Designing a minibinder against a DUF2911 family protein

An arginine in a glycine-rich loop marks the binding site on this target, a DUF2911 family protein from Bacteroidota. Other loops add two histidines, a pair of lysines and two adjacent acidic residues. The structures and outcomes described here all come from computation, so experiments might tell a different story.

Target sequence: MKAIGLLLLQLFLFLGTQAQDVNYNPNAKKDTSKKSIKCAAVGKIGGANIRINYYSPGVRGRIIWGGVVPMDEVWVTGAHAATNIEIDKPLVIGGKNFAAGTYAIFTIPSNGEWTFILNKNYQQHLTDEYDAKDDLVRLKIKPVVTEQVTERLQYFIEADKLVIAWEKIRLEVPVKITR

Starting minibinder, 94 residues: GVLDLTEAEIEAMNEPQLAKALREAMRELRLSRRARGLPYEDSKYDGVADFDPEDEDEDLSEDADDSAPDDTERERRLRKLIRRLMRQLKRLFQ

Predicted complex (target, then binder):
């Protein structure tokens, strides 16, 4: 009985910890905070577990594209710490194979097509130490322009793609499994 | 760098240009403090994502403000903040 009770307690604590790490939605409530919100997006693609760790800034009535966010320059696609993606099984992104591991996400916002970037240097502040020689893939993606404003930058994991949404921009990054 | 900006250039910038100048000034100040081993707070010197010009006006009250009445409130506050950061950066090099 004591050993069974201890096992159930350990299982209960483990389950609680996982629940707190799952998919924080920074847009669930009207958030007037001026601070970027530490978030994670969690999901699966083809049985691979994916976690994206990011900070979520708000629009807060500002000009985003070409204001808060520079056009035609590498952007952290978040705030503060570089955005990273953790994958536990191989995936194909932009026609390239990616082993299980952690990678930085950057983008280059532009008129027309954006560039989605995976980079090996995920331990940096913003883009302070960004080097294009560390890029593992560059993928051109035409964003979807939405009717509604997404107030807080948010990452989503869908069945076959990563989604990045902020303001009226929705960037959809196709992801395939490795056969 | 940001210390090369003239007053005429700052006055002529629109909001996107001012936001860019602010990002560059904050980055330069952050990196300059880091290089000198001085304390810094990432959120403080990374504040463009969290920055609200309307909230920072109190920190800029010491600046001389000759802005024309037709300047947008947001542009005026961005100019004041850029000037403040330029002064902080100049002090690091003294």
């Amino acid at each position: 009985m004591k050993a069974i009770g201890l096992l159930l307690l350990q299982l209960f604590l483990f389950l609680g910890t996982q629940a707190q790490d799952v998919n924080y939605n920074p847009n669930a409530k009207k958030d007037t905070s001026k601070k970027s919100i530490k978030c994670a997006a969690v999901g699966k693609i083809g049985g691979a577990n994916i976690r994206i760790n990011y900070y979520s800034p708000g629009v807060r009535g500002r000009i985003i594209w070409g204001g808060v966010v520079p056009m035609d320059e590498v952007w952290v696609t978040g705030a503060h710490a570089a955005t990273n993606i953790e994958i536990d099984k191989p995936l194909v992104i932009g026609g390239k194979n990616f082993a299980a591991g952690t990678y930085a996400i950057f983008t280059i916002p532009s008129n027309g097509e954006w560039t989605f970037i995976l980079n090996k240097n995920y331990q940096q502040h913003l883009t302070d130490e960004y080097d294009a020689k560390d890029d593992l893939v560059r993928l051109k993606i035409k964003p979807v322009v939405t009717e509604q404003v997404t107030e807080r930058l948010q990452y989503f994991i869908e069945a076959d793609k990563l989604v990045i949404a902020w303001e009226k921009i929705r960037l959809e990054v196709p992801v395939k499994i490795t056969r | 760098g940001v210390l090369d900006l003239t007053e005429a250039e700052i006055e002529a910038m629109n909001e996107p240009q001012l936001a860019k100048a602010l990002r560059e000034a904050m980055r330069e100040l952050r990196l300059s403090r880091r290089a000198r081993g001085l304390p810094y707070e990432d959120s403080k010197y990374d504040g463009v994502a969290d920055f609200d010009p309307e909230d920072e006006d109190e920190d800029l009250s010491e600046d001389a403000d000759d802005s024309a009445p037709d300047d947008t409130e947001r542009e005026r506050r961005l100019r004041k903040l850029i000037r403040r950061l330029m002064r902080q950066l100049k002090r690091l090099f003294q």

That arginine is target R62. In the starting model, the binder's second helix runs from target I63, G66 and G67 to target D128. A long binder loop follows, making backbone hydrogen bonds with target R60 and R62 and setting aspartates against target K34, S36, H80 and H125. Each design below is made from, and compared with, the best one so far, called the working design.

Design 1. If we introduce R34→K in the binder's second helix, should we expect an improvement? Prediction: yes, binding improves. The arginine only grazes target H125 and D128, whereas the lysine forms a salt bridge with target E129. Both side chains are positive, so the gain probably comes from where the charge sits. This becomes the working design.

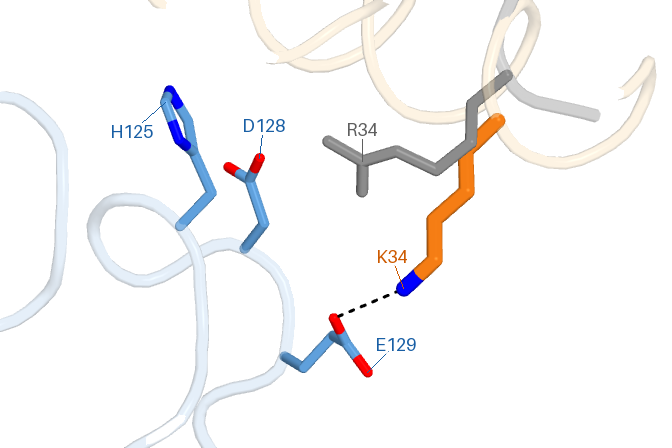
Binder R34→K beside target H125, D128 and E129, with the old side chain in gray, the new one in orange and target residues in blue. The close-ups each come from a single predicted structure, whose polar contacts are dashed; the text counts only contacts that most of the models share.

Design 2. Can you say whether the binder attaches better after E41→R in its long loop? Prediction: no, it attaches less well. The glutamate just brushes target H125, while the arginine finds no lasting partner, and the binder shifts on the target. Reversing a charge near a site rich in basic residues may be unfavorable, though so faint a contact explains little. Binder E41 stays.

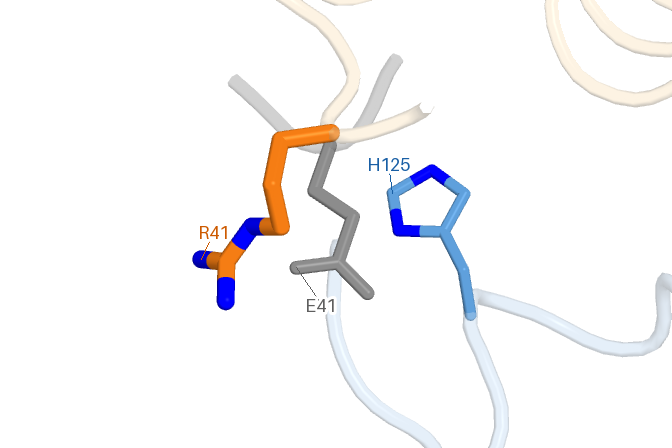
Binder E41→R, shown with target H125.

Design 3. Do L31→V and K34→R, both in the second helix, improve binding? Prediction: no, they make it worse. Binder position 31 has only marginal contact with target D128 as either leucine or valine. The restored arginine pairs with target D128 instead of E129, and binder R23 loses its hydrogen bond to the backbone of target G67. A cost for giving up E129 would agree with design 1, but the valine may share the blame. Neither change is kept.

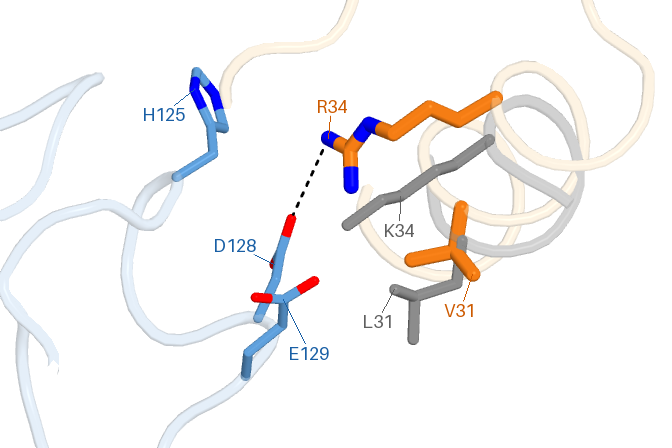
Binder K34→R and L31→V, with target H125, D128 and E129.

Design 4. If we introduce E41→V in the loop, should we expect the binder to improve? Prediction: no, expect a decline. Valine skims target H125 much as glutamate does, and neighboring binder Y40 even gains packing against that histidine. These contacts do not account for the result. Both replacements at position 41 remove a negative charge, which may matter at longer range. The working design stands.

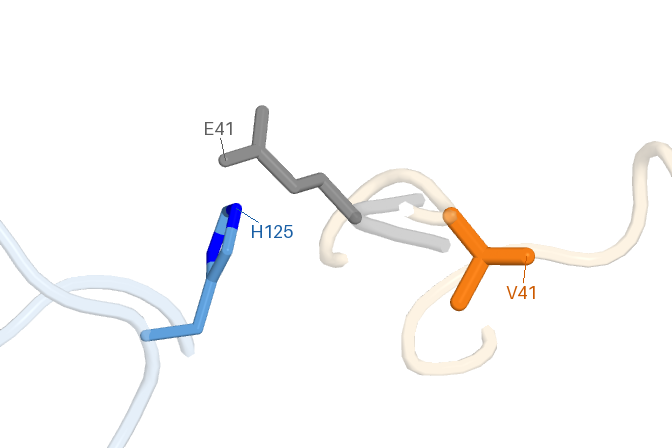
Binder E41→V, shown with target H125.

Design 5. After D46→H in the loop, does the binder attach better than before? Prediction: no, it attaches less well. The aspartate hydrogen-bonds to both target H80 and H125 and rests against each. The new histidine keeps its contacts with H80 but lets go of H125, perhaps because its bulkier ring fits poorly between the two. The change is dropped.

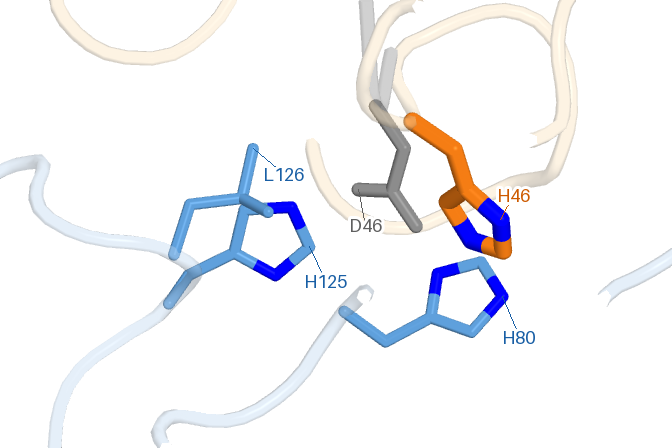
Binder D46→H among target H80, H125 and L126.

Design 6. Does D46→N at the same loop position improve binding? Prediction: no, it makes binding worse. Asparagine is close to aspartate in size but uncharged, and it keeps the hydrogen bonds to both target histidines. It no longer packs against H125, however, and binder R74 loses a hydrogen bond to the backbone of target G61. As in design 5, a looser fit against H125 is a plausible cause. Binder D46 stays.

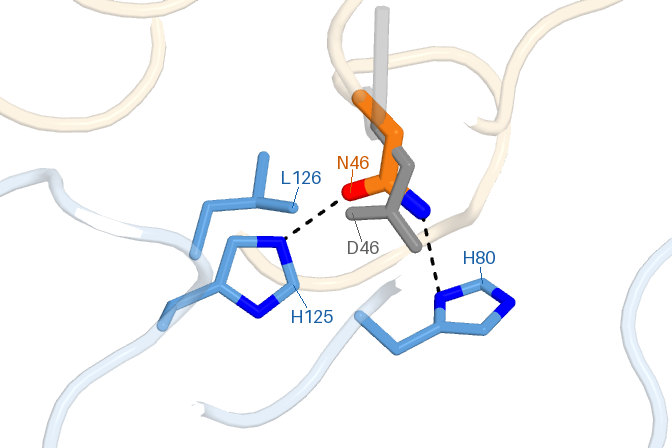
Binder D46→N among target H80, H125 and L126.

Design 7. If we introduce A19→L in the second helix, should we expect an improvement? Prediction: yes, a large one. Both side chains lie against target G67, and binder R74 loses its hydrogen bond to the backbone of target G61, so no new partner explains the gain. Glycine leaves the target's backbone exposed, and a larger nonpolar side chain probably covers that surface more fully. The working design now carries L19 and K34.

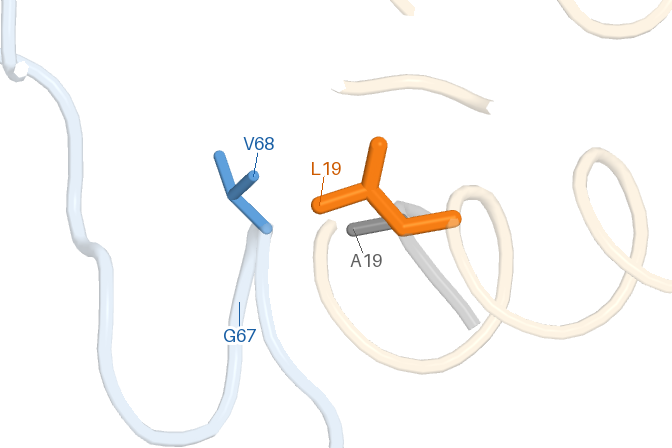
Binder A19→L beside target G67 and V68.

Design 8. Would you say the binder attaches better after D46→T in the loop? Prediction: no, about as before. Threonine gives up target H80 but still packs against H125, with a backbone hydrogen bond to it. Elsewhere, binder E15 and P16 gain contact with target I63, while binder K20 loses its salt bridge to target E73 and binder R27 loses packing and a hydrogen bond at target D128. The three replacements at position 46 suggest that fit against H125 matters more than charge. The working design keeps D46.

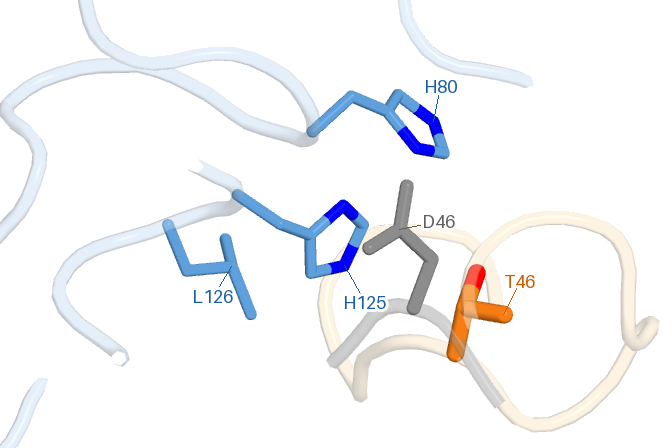
Binder D46→T among target H80, H125 and L126.

Design 9. Do D55→G and E56→D, farther along the loop, improve binding? Prediction: no, they are roughly neutral. Glycine removes a salt bridge to target K34, and binder position 56 has no stable partner either way. Binder E15 and P16 again engage target I63 as binder K20 parts from target E73. The bridge from position 55 seems dispensable, or its loss is offset. Neither change is carried forward.

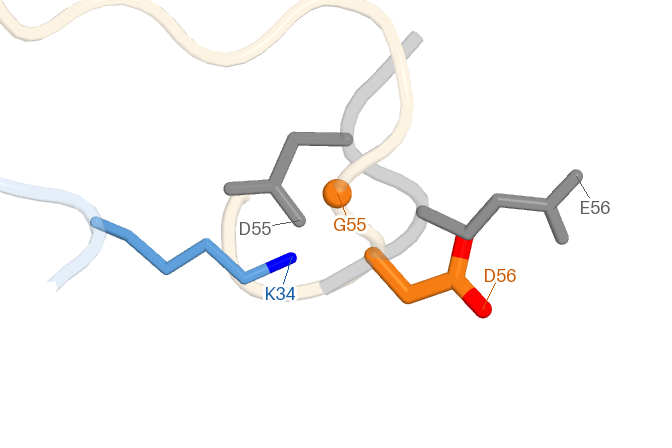
Binder D55→G and E56→D, with target K34.

Design 10. If we introduce E15→F in the second helix and A49→R in the loop, should we expect an improvement? Prediction: no, expect a steep decline. The glutamate lightly touches target I63, while the phenylalanine holds no contact. Binder A49 makes backbone hydrogen bonds with target R60 and R62, but the arginine lies against target P70 instead, and the binder sits in a different orientation. A long positive side chain may disrupt backbone pairing beside two target arginines, although the two changes cannot be separated. Both are dropped.

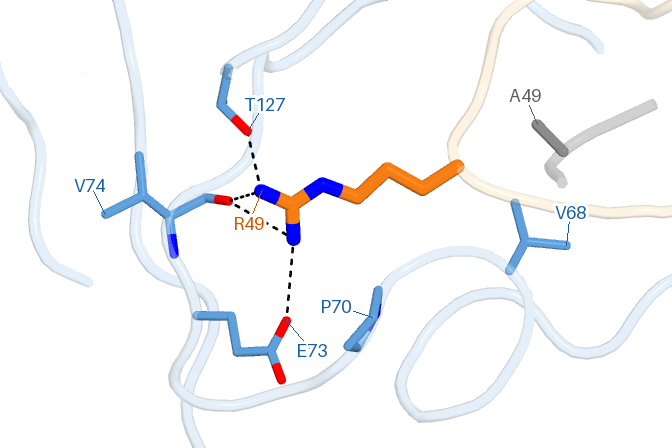
Binder A49→R, with the old binder laid onto the new pose, and target V68, P70, E73, V74 and T127.

Design 11. After L19→Y and K34→R in the second helix, does the binder attach better? Prediction: yes, it attaches better. Leucine covers only target G67, whereas the tyrosine also reaches R62 and V68, as suits a flat ring on a glycine-rich loop. This time binder R34 packs against target D128 and bridges to both D128 and E129, keeping the partner it lacks in design 3. Binder E15 and P16 gain contact with target I63, while binder K20 loses target E73 and binder R27 loosens on target D128. Either change could be responsible, and both enter the working design.

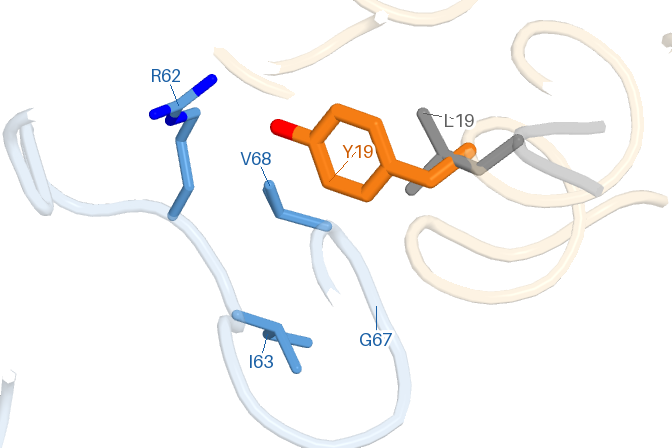
Binder L19→Y beside target R62, I63, G67 and V68.

Design 12. Do Y40→F in the loop and M86→R in the third helix improve binding? Prediction: no, they are roughly neutral. Phenylalanine loses the tyrosine's packing against target H125, and position 86 makes no lasting contact in either form. Binder F51 gains a backbone hydrogen bond to target R60, and binder D52 settles against target K34, but the salt bridges from binder D52 to target R60 and binder D55 to target K34 disappear. Gains and losses may cancel. The working design is unchanged.

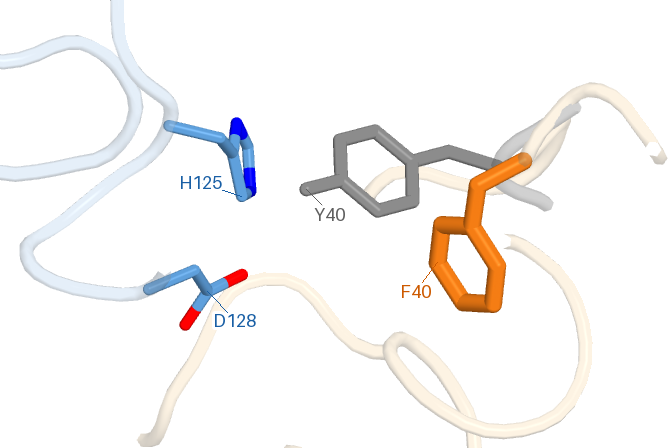
Binder Y40→F, with target H125 and D128.

Design 13. If we introduce P16→E in the second helix and M86→R in the third, should we expect an improvement? Prediction: no, expect a large decline. Proline rests on target I63, glutamate touches both I63 and G66, and position 86 still has no partner. The binder shifts: its D46 leaves target H80 for S36 and R62, its V48 meets target P57, and its R23 loses a hydrogen bond to the backbone of target V68. Since M86→R also appears in the neutral design 12, replacing the rigid proline is the likelier cause, though it is not tested alone. Both changes are dropped.

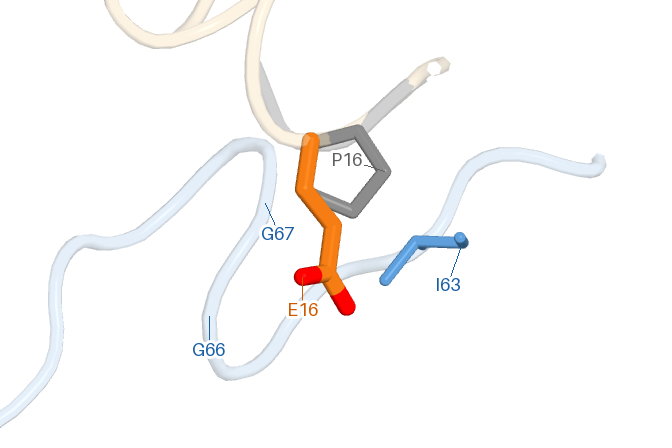
Binder P16→E beside target I63, G66 and G67.

Design 14. Can you say whether the binder attaches better after Y19→W in the second helix and D55→I in the loop? Prediction: yes, it attaches better. Tryptophan meets the same target residues as tyrosine, namely R62, G67 and V68. Isoleucine keeps the aspartate's packing against target K34 without the salt bridge. The broader ring may bury more surface, and isoleucine may suit the lysine's nonpolar stem, but neither effect is isolated. Both join the working design.

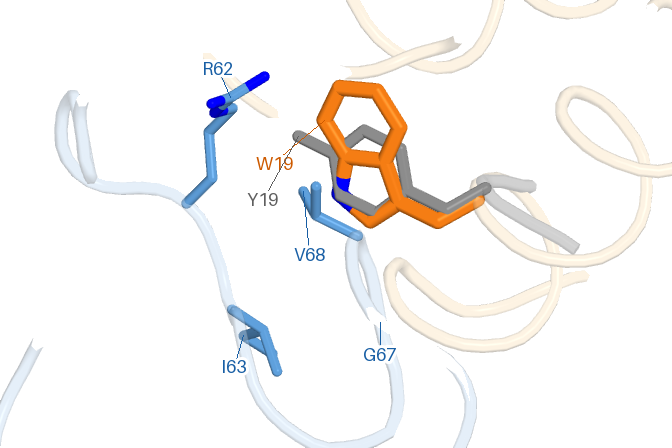
Binder Y19→W beside target R62, I63, G67 and V68.

Design 15. Does I55→E in the loop improve binding? Prediction: no, it is roughly neutral. Isoleucine lies against target K34, while glutamate hardly reaches it and forms no salt bridge despite its opposite charge. Together with design 9, this suggests a tolerant position. Binder I55 stays.

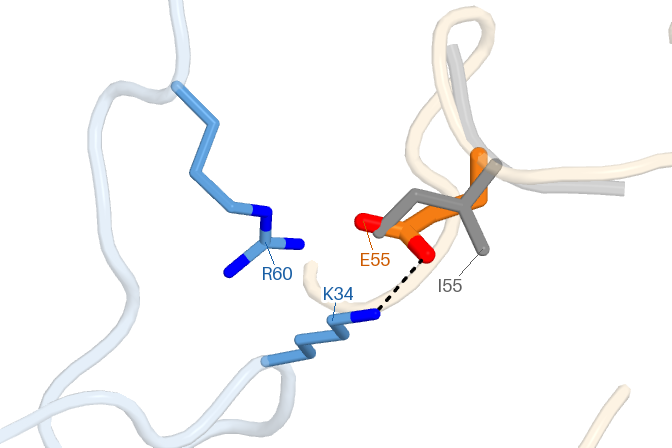
Binder I55→E, with target K34 and R60.

The best overall is design 14, predicted to bind far better than the starting binder, with a confidently modelled interface. It differs from the start only by A19→W and D55→I, since binder position 34 has returned to arginine.

Final sequence: GVLDLTEAEIEAMNEPQLWKALREAMRELRLSRRARGLPYEDSKYDGVADFDPEIEDEDLSEDADDSAPDDTERERRLRKLIRRLMRQLKRLFQ

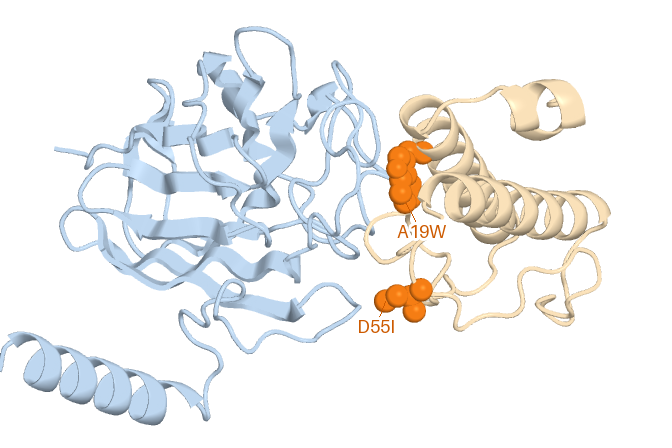
The whole final complex, with the target in pale blue, the binder in pale orange and the side chains that differ from the start as orange spheres.

On the binder's second helix, the predictions favor a large side chain at position 19, and the best designs have an aromatic ring there covering target R62, G67 and V68. Nearby, binder E15 and P16 meet target I63, and binder R23 hydrogen-bonds to the backbone of target G67 and V68. Farther along, binder R27 and R30 pair with target D128, and a positive residue at binder position 34 appears to do best when it reaches target E129.

In the binder's loop, the predictions favor a compact polar residue at position 46 that packs against target H125, as aspartate and threonine do. The backbone of binder V48, A49 and F51 bonds with target R62, and binder D50 with target S36 and H80, while position 55 accepts varied side chains. The predictions argue against histidine or asparagine at 46 and against arginine or valine in place of binder E41. On the evidence of paired changes, they also warn against E15→F with A49→R and P16→E with M86→R, both of which move the binder on the target and sharply weaken its expected binding.